The target was the LuxR C-terminal-related transcriptional regulator from Nannocystis pusilla.

Target sequence: MLTTRQREILVRVASGMAGKEIAGDLGIALKTVEFHKARISQQLGLRSRAAMTRYALEHGLAPLRKRD

Starting antibody Fv, with heavy (HC) and light (LC) chains each numbered sequentially: VH: QVQLQQSGAELVRPGTSVKVSCKASGYTFTDYAIEWIKQRPGQGLEWIGVIIPGEDEINYNEKFRVKATLTADKSSSTAYMQLSSLTSDDSAVYFCARYDDDYWGQGTLVTVSA VL: DIVMTQAAPSVPVTPGESVSISCRSSKSLLDFFDEILLFWFLQRPGQSPQVLIYRLSNRSSGVPDRFSGSGSGTAFTLRISRVEAEDVGVYYCMQTALLTYTFGSGTRLEIK

Predicted starting complex, target first:
Amino acid sequence: MLTTRQREILVRVASGMAGKEIAGDLGIALKTVEFHKARISQQLGLRSRAAMTRYALEHGLAPLRKRD
Amino acid sequence: QVQLQQSGAELVRPGTSVKVSCKASGYTFTDYAIEWIKQRPGQGLEWIGVIIPGEDEINYNEKFRVKATLTADKSSSTAYMQLSSLTSDDSAVYFCARYDDDYWGQGTLVTVSA
Amino acid sequence: DIVMTQAAPSVPVTPGESVSISCRSSKSLLDFFDEILLFWFLQRPGQSPQVLIYRLSNRSSGVPDRFSGSGSGTAFTLRISRVEAEDVGVYYCMQTALLTYTFGSGTRLEIK
């Protein structure tokens, strides 16, 4: 089961955000984003943006980001 | 300036526990992770685990999951590592670090001796 | 776990020459953003380790440009140009792409 923070990161990964963008958007250090990505990869066996994006779509995790 | 000041050397008996402290100063303690690293004499580095005080997150190297317990006290900006059921294999220097930014504690020598 | 292999336990070098130190990972270190989460550390005798290179090729603050990191997927190289006496020590690679984070076994740089 992903934590709330891990879901927040996963949604942003699926929305195409870079690690620095995620860190800025969530107000946490880049290292903390990297830790959560490593944990998600370990827990779900997902090793690429494409795999993470497919997972998010399959589980109804909609992108949060608006372009405007 | 950022500093990680570790507690002093420990000489302890097999089967006991020891707690190493790592006091952080010069930055906001809850904004950064603290990593713990083991180095036996003349040996390489092993990652023990990480504690992220601001996220209330801890993760262990599986090899150390039973051996080590990581905690943090936000009010004193201090991270701790407790090692339990000590054996001679636990004799090592232990570092705390924010290594992404190249801040390291000075190391704490733990010697387990009968 | 990702196993990090540094096949050479030591590398001798003549001052002023260049040297390369190799590291291999048992799995890809590429993250979701196509970044390679590979670090290089130096530990000089009697000192704490220091970060030389983070995320494959980025030099840590104060690290001279004669240190450079490169590589792909599972094979990585630290290059040291114009080696100096102060470069003596043990060089470790480390991955942070997957938990548990893991170090290589280290490569000792020795001046001949």

All structures and outcomes here were predicted by computation, and none was measured in an experiment.

## Design 1: HC Ile52 and LC Leu99

Phenylalanine went in place of HC Ile52, and glutamine in place of LC Leu99. Both old residues touched target Phe35; the leucine also met target Ala38 and Arg39 and made a backbone hydrogen bond to Gln42. The pair was predicted to weaken binding greatly. No reliable pose emerged, perhaps because added bulk or polarity spoiled the nonpolar fit around Phe35.

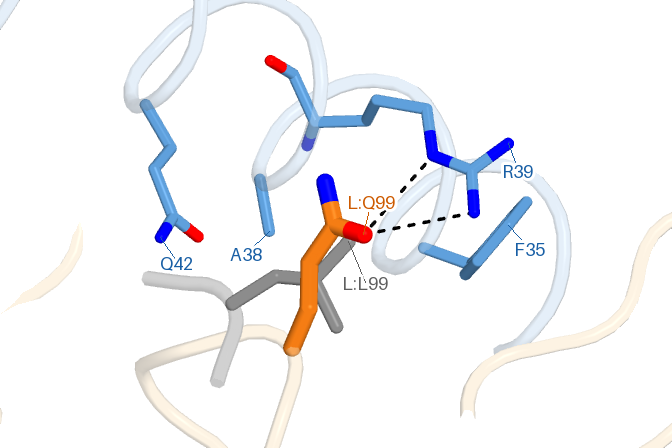
Glutamine (orange) in place of LC Leu99 (gray), with target Phe35, Ala38, Arg39 and Gln42 (blue). Throughout, dashed lines are the polar contacts of just the one model drawn; the text follows the consensus of the predictions, so the two can differ.

## Design 2: LC Phe32 and Thr100

This design had tyrosine in place of LC Phe32 and phenylalanine in place of LC Thr100. Phe32 lay against target Val13, Lys37, Arg47, Ser48 and Met52, while Thr100 grazed target Gln42. The calculation strongly disfavored the pair and left the pose uncertain. Either a buried hydroxyl or a bulky new ring could have been responsible.

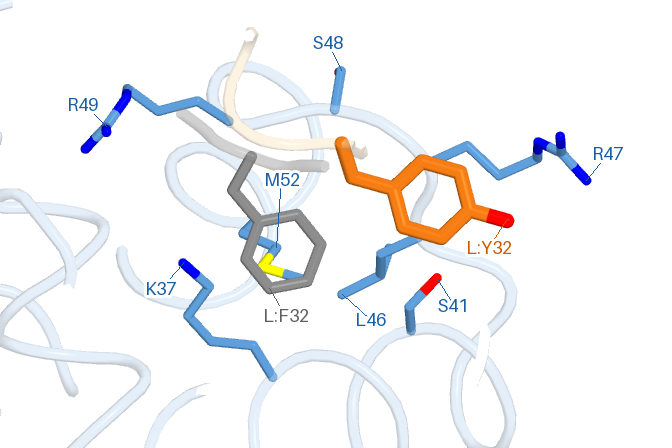
Tyrosine in place of LC Phe32, near target Lys37, Arg47, Ser48 and Met52.

## Design 3: LC Phe32

The sole mutation was methionine in place of LC Phe32, the CDR-L1 ring on the target's Val13 and Met52 patch. It came out behind the starting design in the prediction. Its contacts could not be assigned, but a flexible chain may have filled this site less well with the neighboring loops unchanged.

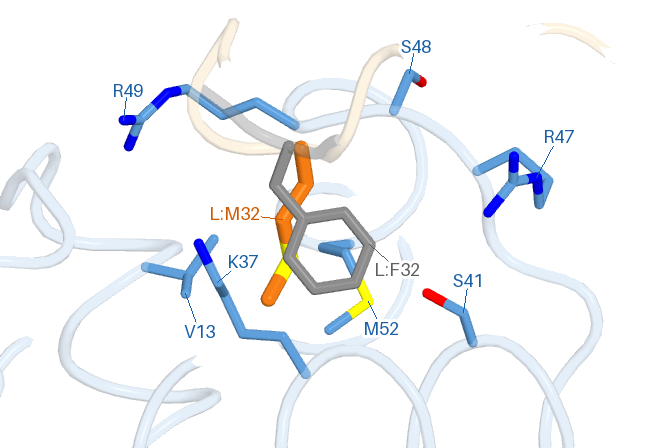
Methionine in place of LC Phe32, overlaid on the earlier pose near target Val13, Lys37 and Met52.

## Design 4: LC Leu98 and Tyr101

CDR-L3 received glycine in place of LC Leu98 and leucine in place of LC Tyr101. Leu98 rested on target Ser41, Gln42 and Arg47; Tyr101 brushed target Lys31, Phe35 and Ala38. The predicted effect was strongly negative, with no dependable pose. Glycine's flexibility or the missing ring may have loosened the loop.

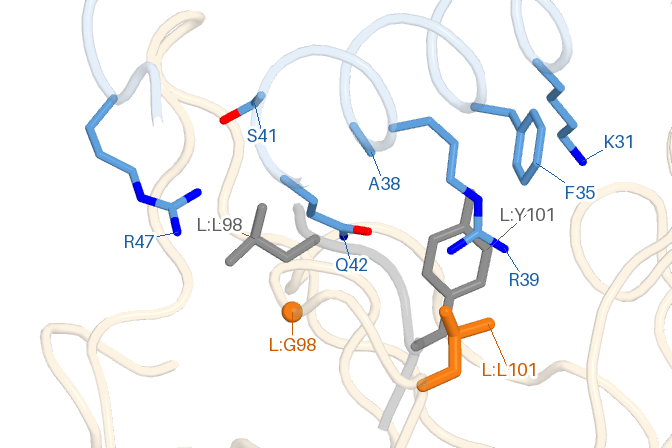
Glycine and leucine in place of LC Leu98 and Tyr101, near target Phe35, Gln42 and Arg47.

## Design 5: LC Phe32 and Leu98

Methionine in place of LC Phe32 returned, now with glutamate in place of LC Leu98. The old residues covered adjoining patches that shared target Arg47. The combination was predicted to strengthen binding and became the running best.

Met32 touched target Lys37, Ser48 and Met52, and HC Ile58 gained a backbone hydrogen bond to target Arg39. Since methionine alone had been disfavored, glutamate made the difference in this setting. It held no steady contact, so the contacts did not explain why, although its charge may have suited this arginine-rich surface.

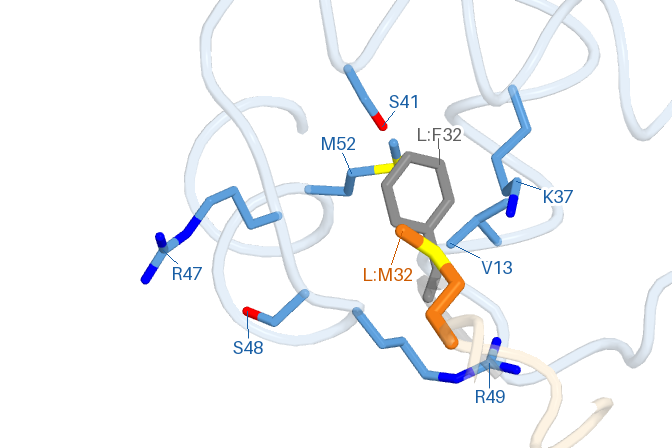
Methionine in place of LC Phe32, near target Lys37, Ser48 and Met52.

## Design 6: HC Val50 and Asp100

The mutations were threonine in place of HC Val50, which touched target Phe35, and serine in place of HC Asp100, which sat near the like-charged target Glu34. They were predicted to destabilize the complex severely. The pose was unresolved. A hydroxyl beside Phe35, or the loss of a useful aspartate, may have outweighed any relief of repulsion.

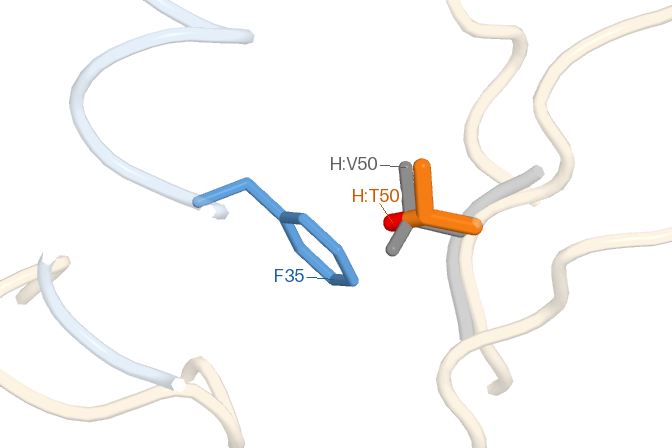
Threonine in place of HC Val50, overlaid on the earlier pose beside target Phe35.

## Design 7: HC Tyr32

Alanine went in place of HC Tyr32, a CDR-H1 residue resting on target Ala29. This single mutation fell far behind the running best in the prediction, and the binder could not be placed reliably. A methyl group probably could not supply the ring's reach or its support for nearby loops.

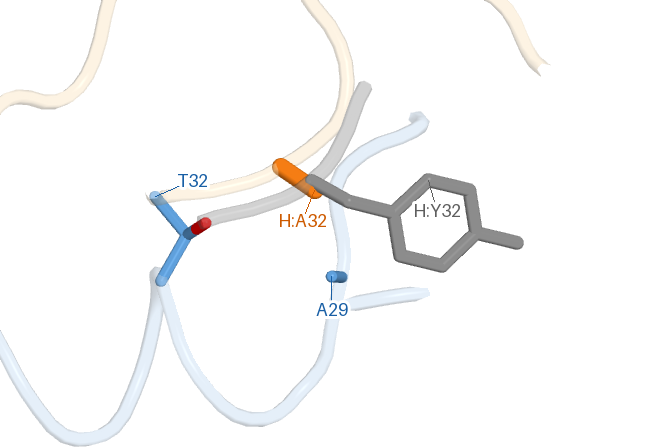
Alanine in place of HC Tyr32, near target Ala29 and Thr32.

## Design 8: LC Arg55

CDR-L2 received phenylalanine in place of LC Arg55, which leaned on target Leu30 and formed a salt bridge with target Glu34. Predicted binding weakened sharply. No trustworthy structure resulted, but a neutral ring would probably have left Glu34 without that charged partner.

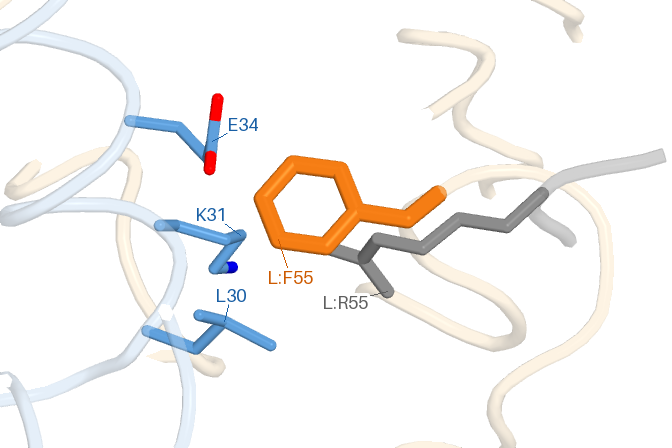
Phenylalanine in place of LC Arg55, near target Leu30, Lys31 and Glu34.

## Design 9: LC Thr100

This design put aspartate in place of LC Thr100, which had no lasting target contact in the running best. The calculation favored it, and it was carried forward.

The aspartate only grazed target Gln42. Elsewhere, HC Asp100 gained a salt bridge with target Lys31, HC Glu55 settled against target Arg5, and LC Met32 reached target Arg49. HC Glu57 lost contact with target Phe35, and HC Ile58 lost its hydrogen bond. The benefit was probably indirect, through overall charge or a small shift in pose.

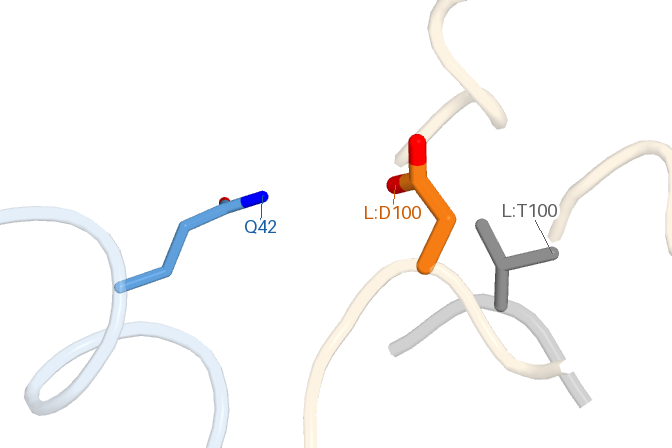
Aspartate in place of LC Thr100, near target Gln42.

## Design 10: HC Asp100 and LC Met32

Proline went in place of HC Asp100, the partner of target Lys31, and isoleucine in place of LC Met32, which touched target Lys37, Ser48, Arg49 and Met52. The predicted effect was large and negative.

Ile32 met target Ser41, Leu46, Arg47 and Met52, and backbone hydrogen bonds joined it to Ser41 and LC Leu99 to target Gln42. Proline made no stable contact, however, and Lys31 also lost its salt bridge with HC Glu35 and its hydrogen bond with HC Tyr99. Losing that network plausibly dominated, though neither mutation was tested alone.

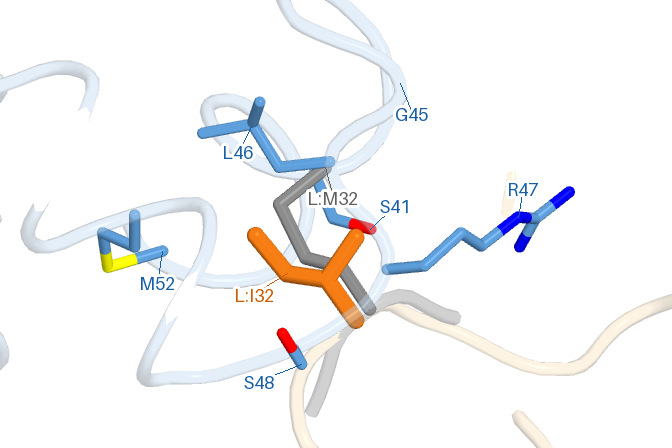
Isoleucine in place of LC Met32, with the old binder overlaid on the new pose, near target Ser41, Leu46, Arg47 and Met52.

## Design 11: HC Asp100 and LC Met32 again

Proline in place of HC Asp100 now came with phenylalanine in place of LC Met32, again altering contacts with target Lys31 and the Met52 patch. This pair was also heavily disfavored by the calculation, and its pose was indeterminate. The shared proline was a natural suspect, since it removes a charge and constrains the backbone, but its effect was not isolated.

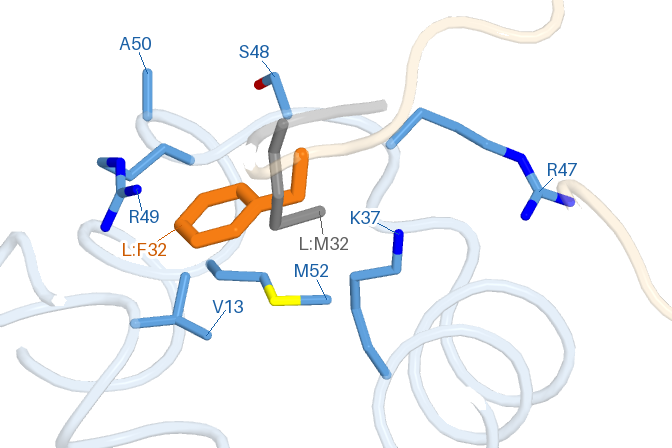
Phenylalanine in place of LC Met32, overlaid on the earlier pose near target Val13, Lys37 and Met52.

## Design 12: HC Asp31 and Glu55

The design had asparagine in place of HC Asp31, which skimmed target Ala29, and leucine in place of HC Glu55, which formed a salt bridge with target Arg5 and a hydrogen bond with target His36. It came out far behind in the prediction, without a credible pose. Leucine can make neither side-chain bond, a plausible cause, although asparagine also removed a negative charge.

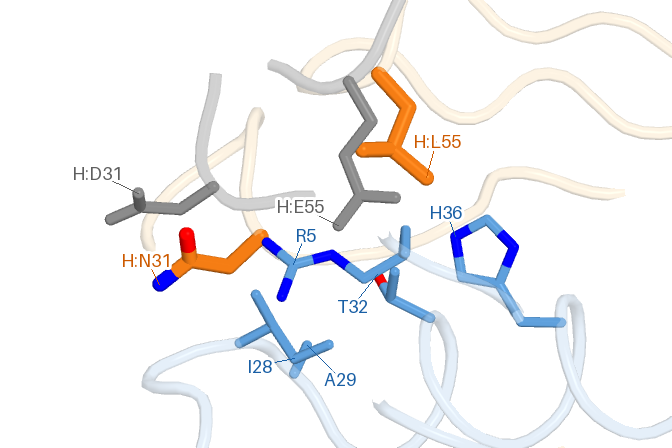
Leucine and asparagine in place of HC Glu55 and Asp31, near target Arg5, Ala29 and His36.

## Design 13: LC Phe33 and Ala97

Leucine went in place of both LC Phe33 and LC Ala97. The ring had covered target Val13, Ala18, Gly19, Ile22 and Lys37; the alanine had no consistent contact. The pair was predicted to stabilize the complex and became the running best.

Leu33 kept Val13, Gly19 and Lys37, and Leu97 made a backbone hydrogen bond to Lys37. LC Met32 added contact with target Arg47 and a backbone hydrogen bond to target Arg49, while LC Leu37 met target Glu34. Salt bridges from HC Asp100 to target Lys31 and from LC Glu98 to Arg47, both present in the previous running best, were lost. Together the leucines may have seated the LC loops better.

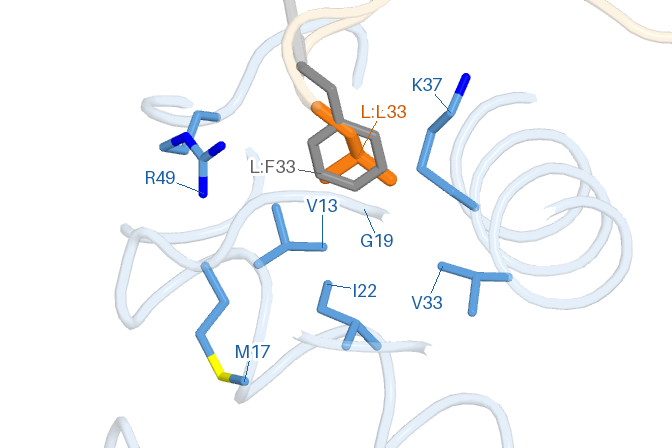
Leucine in place of LC Phe33, near target Val13, Gly19, Ile22 and Lys37.

## Design 14: LC Leu99

The only mutation was asparagine in place of LC Leu99, which lay across target Phe35, Ala38 and Arg39. Binding was predicted to weaken greatly, and no clear pose remained. Asparagine is close to leucine in size but polar, so lost hydrophobic packing was the likely cause.

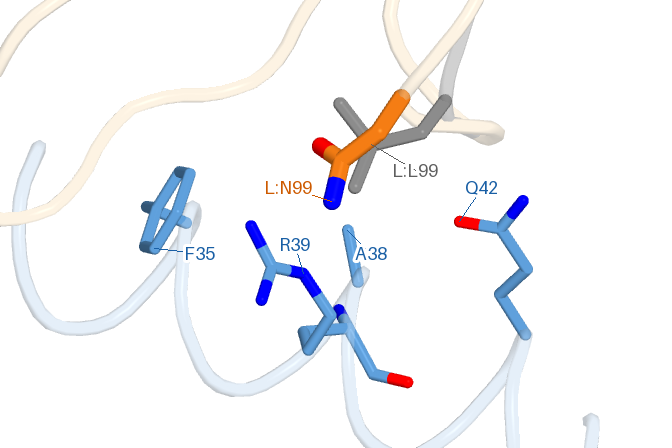
Asparagine in place of LC Leu99, near target Phe35, Ala38, Arg39 and Gln42.

## Design 15: HC Tyr32 and LC Leu99

Phenylalanine went in place of HC Tyr32, beside target Ala29, and tyrosine in place of LC Leu99, on the helix bearing target Phe35. The calculation strongly disfavored the design and could not settle its pose. Tyrosine may have been too large for the leucine's site, though the hydroxyl lost from HC Tyr32 could also have mattered.

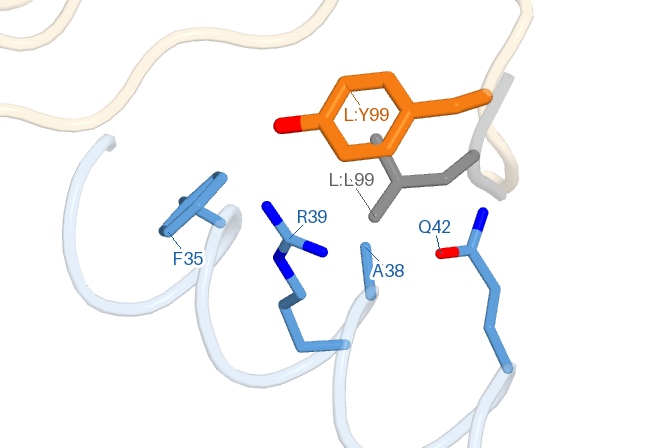
Tyrosine in place of LC Leu99, near target Phe35, Ala38, Arg39 and Gln42.

## What the predictions favored

Design 13 was best overall, far ahead of the start in the prediction and with a confidently modelled interface. It carried LC Met32, Leu33, Leu97, Glu98 and Asp100.

Final sequences: VH: QVQLQQSGAELVRPGTSVKVSCKASGYTFTDYAIEWIKQRPGQGLEWIGVIIPGEDEINYNEKFRVKATLTADKSSSTAYMQLSSLTSDDSAVYFCARYDDDYWGQGTLVTVSA VL: DIVMTQAAPSVPVTPGESVSISCRSSKSLLDMLDEILLFWFLQRPGQSPQVLIYRLSNRSSGVPDRFSGSGSGTAFTLRISRVEAEDVGVYYCMQTLELDYTFGSGTRLEIK

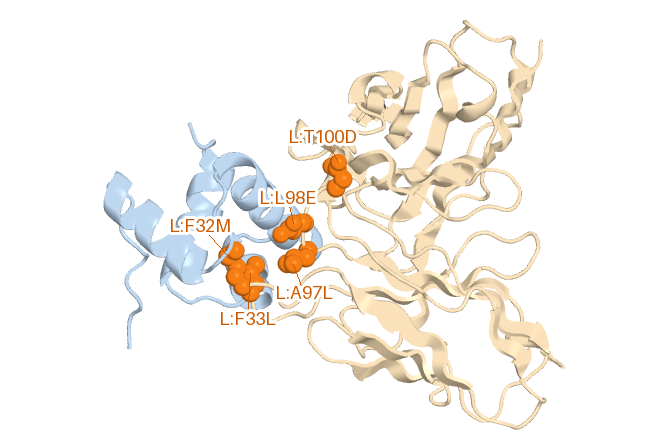
The final complex, with the target pale blue, the binder pale orange and the mutated side chains as orange spheres.

The predictions favored two nonpolar patches. HC Val50, HC Ile52 and LC Leu99 surrounded target Phe35 with aliphatic side chains, while LC Met32 and Leu33 covered the surface around target Val13 and Lys37. Methionine was favored only with LC Glu98 present. At target Ala29, the preference was to keep HC Tyr32.

Around these patches, the predictions favored complementary charges: HC Glu35, Glu55 and Glu57 for target Lys31, Arg5 and Arg39, respectively, LC Asp31 for target Lys37, and LC Arg55 for target Glu34. Acidic residues also suited LC positions 98 and 100, even without firm contacts.

The clearest things to avoid were a polar residue at LC 99, a small one at HC 32 and an uncharged ring at LC 55. Replacing HC Glu55 or Asp100 was also disfavored, though only paired mutations supported that advice.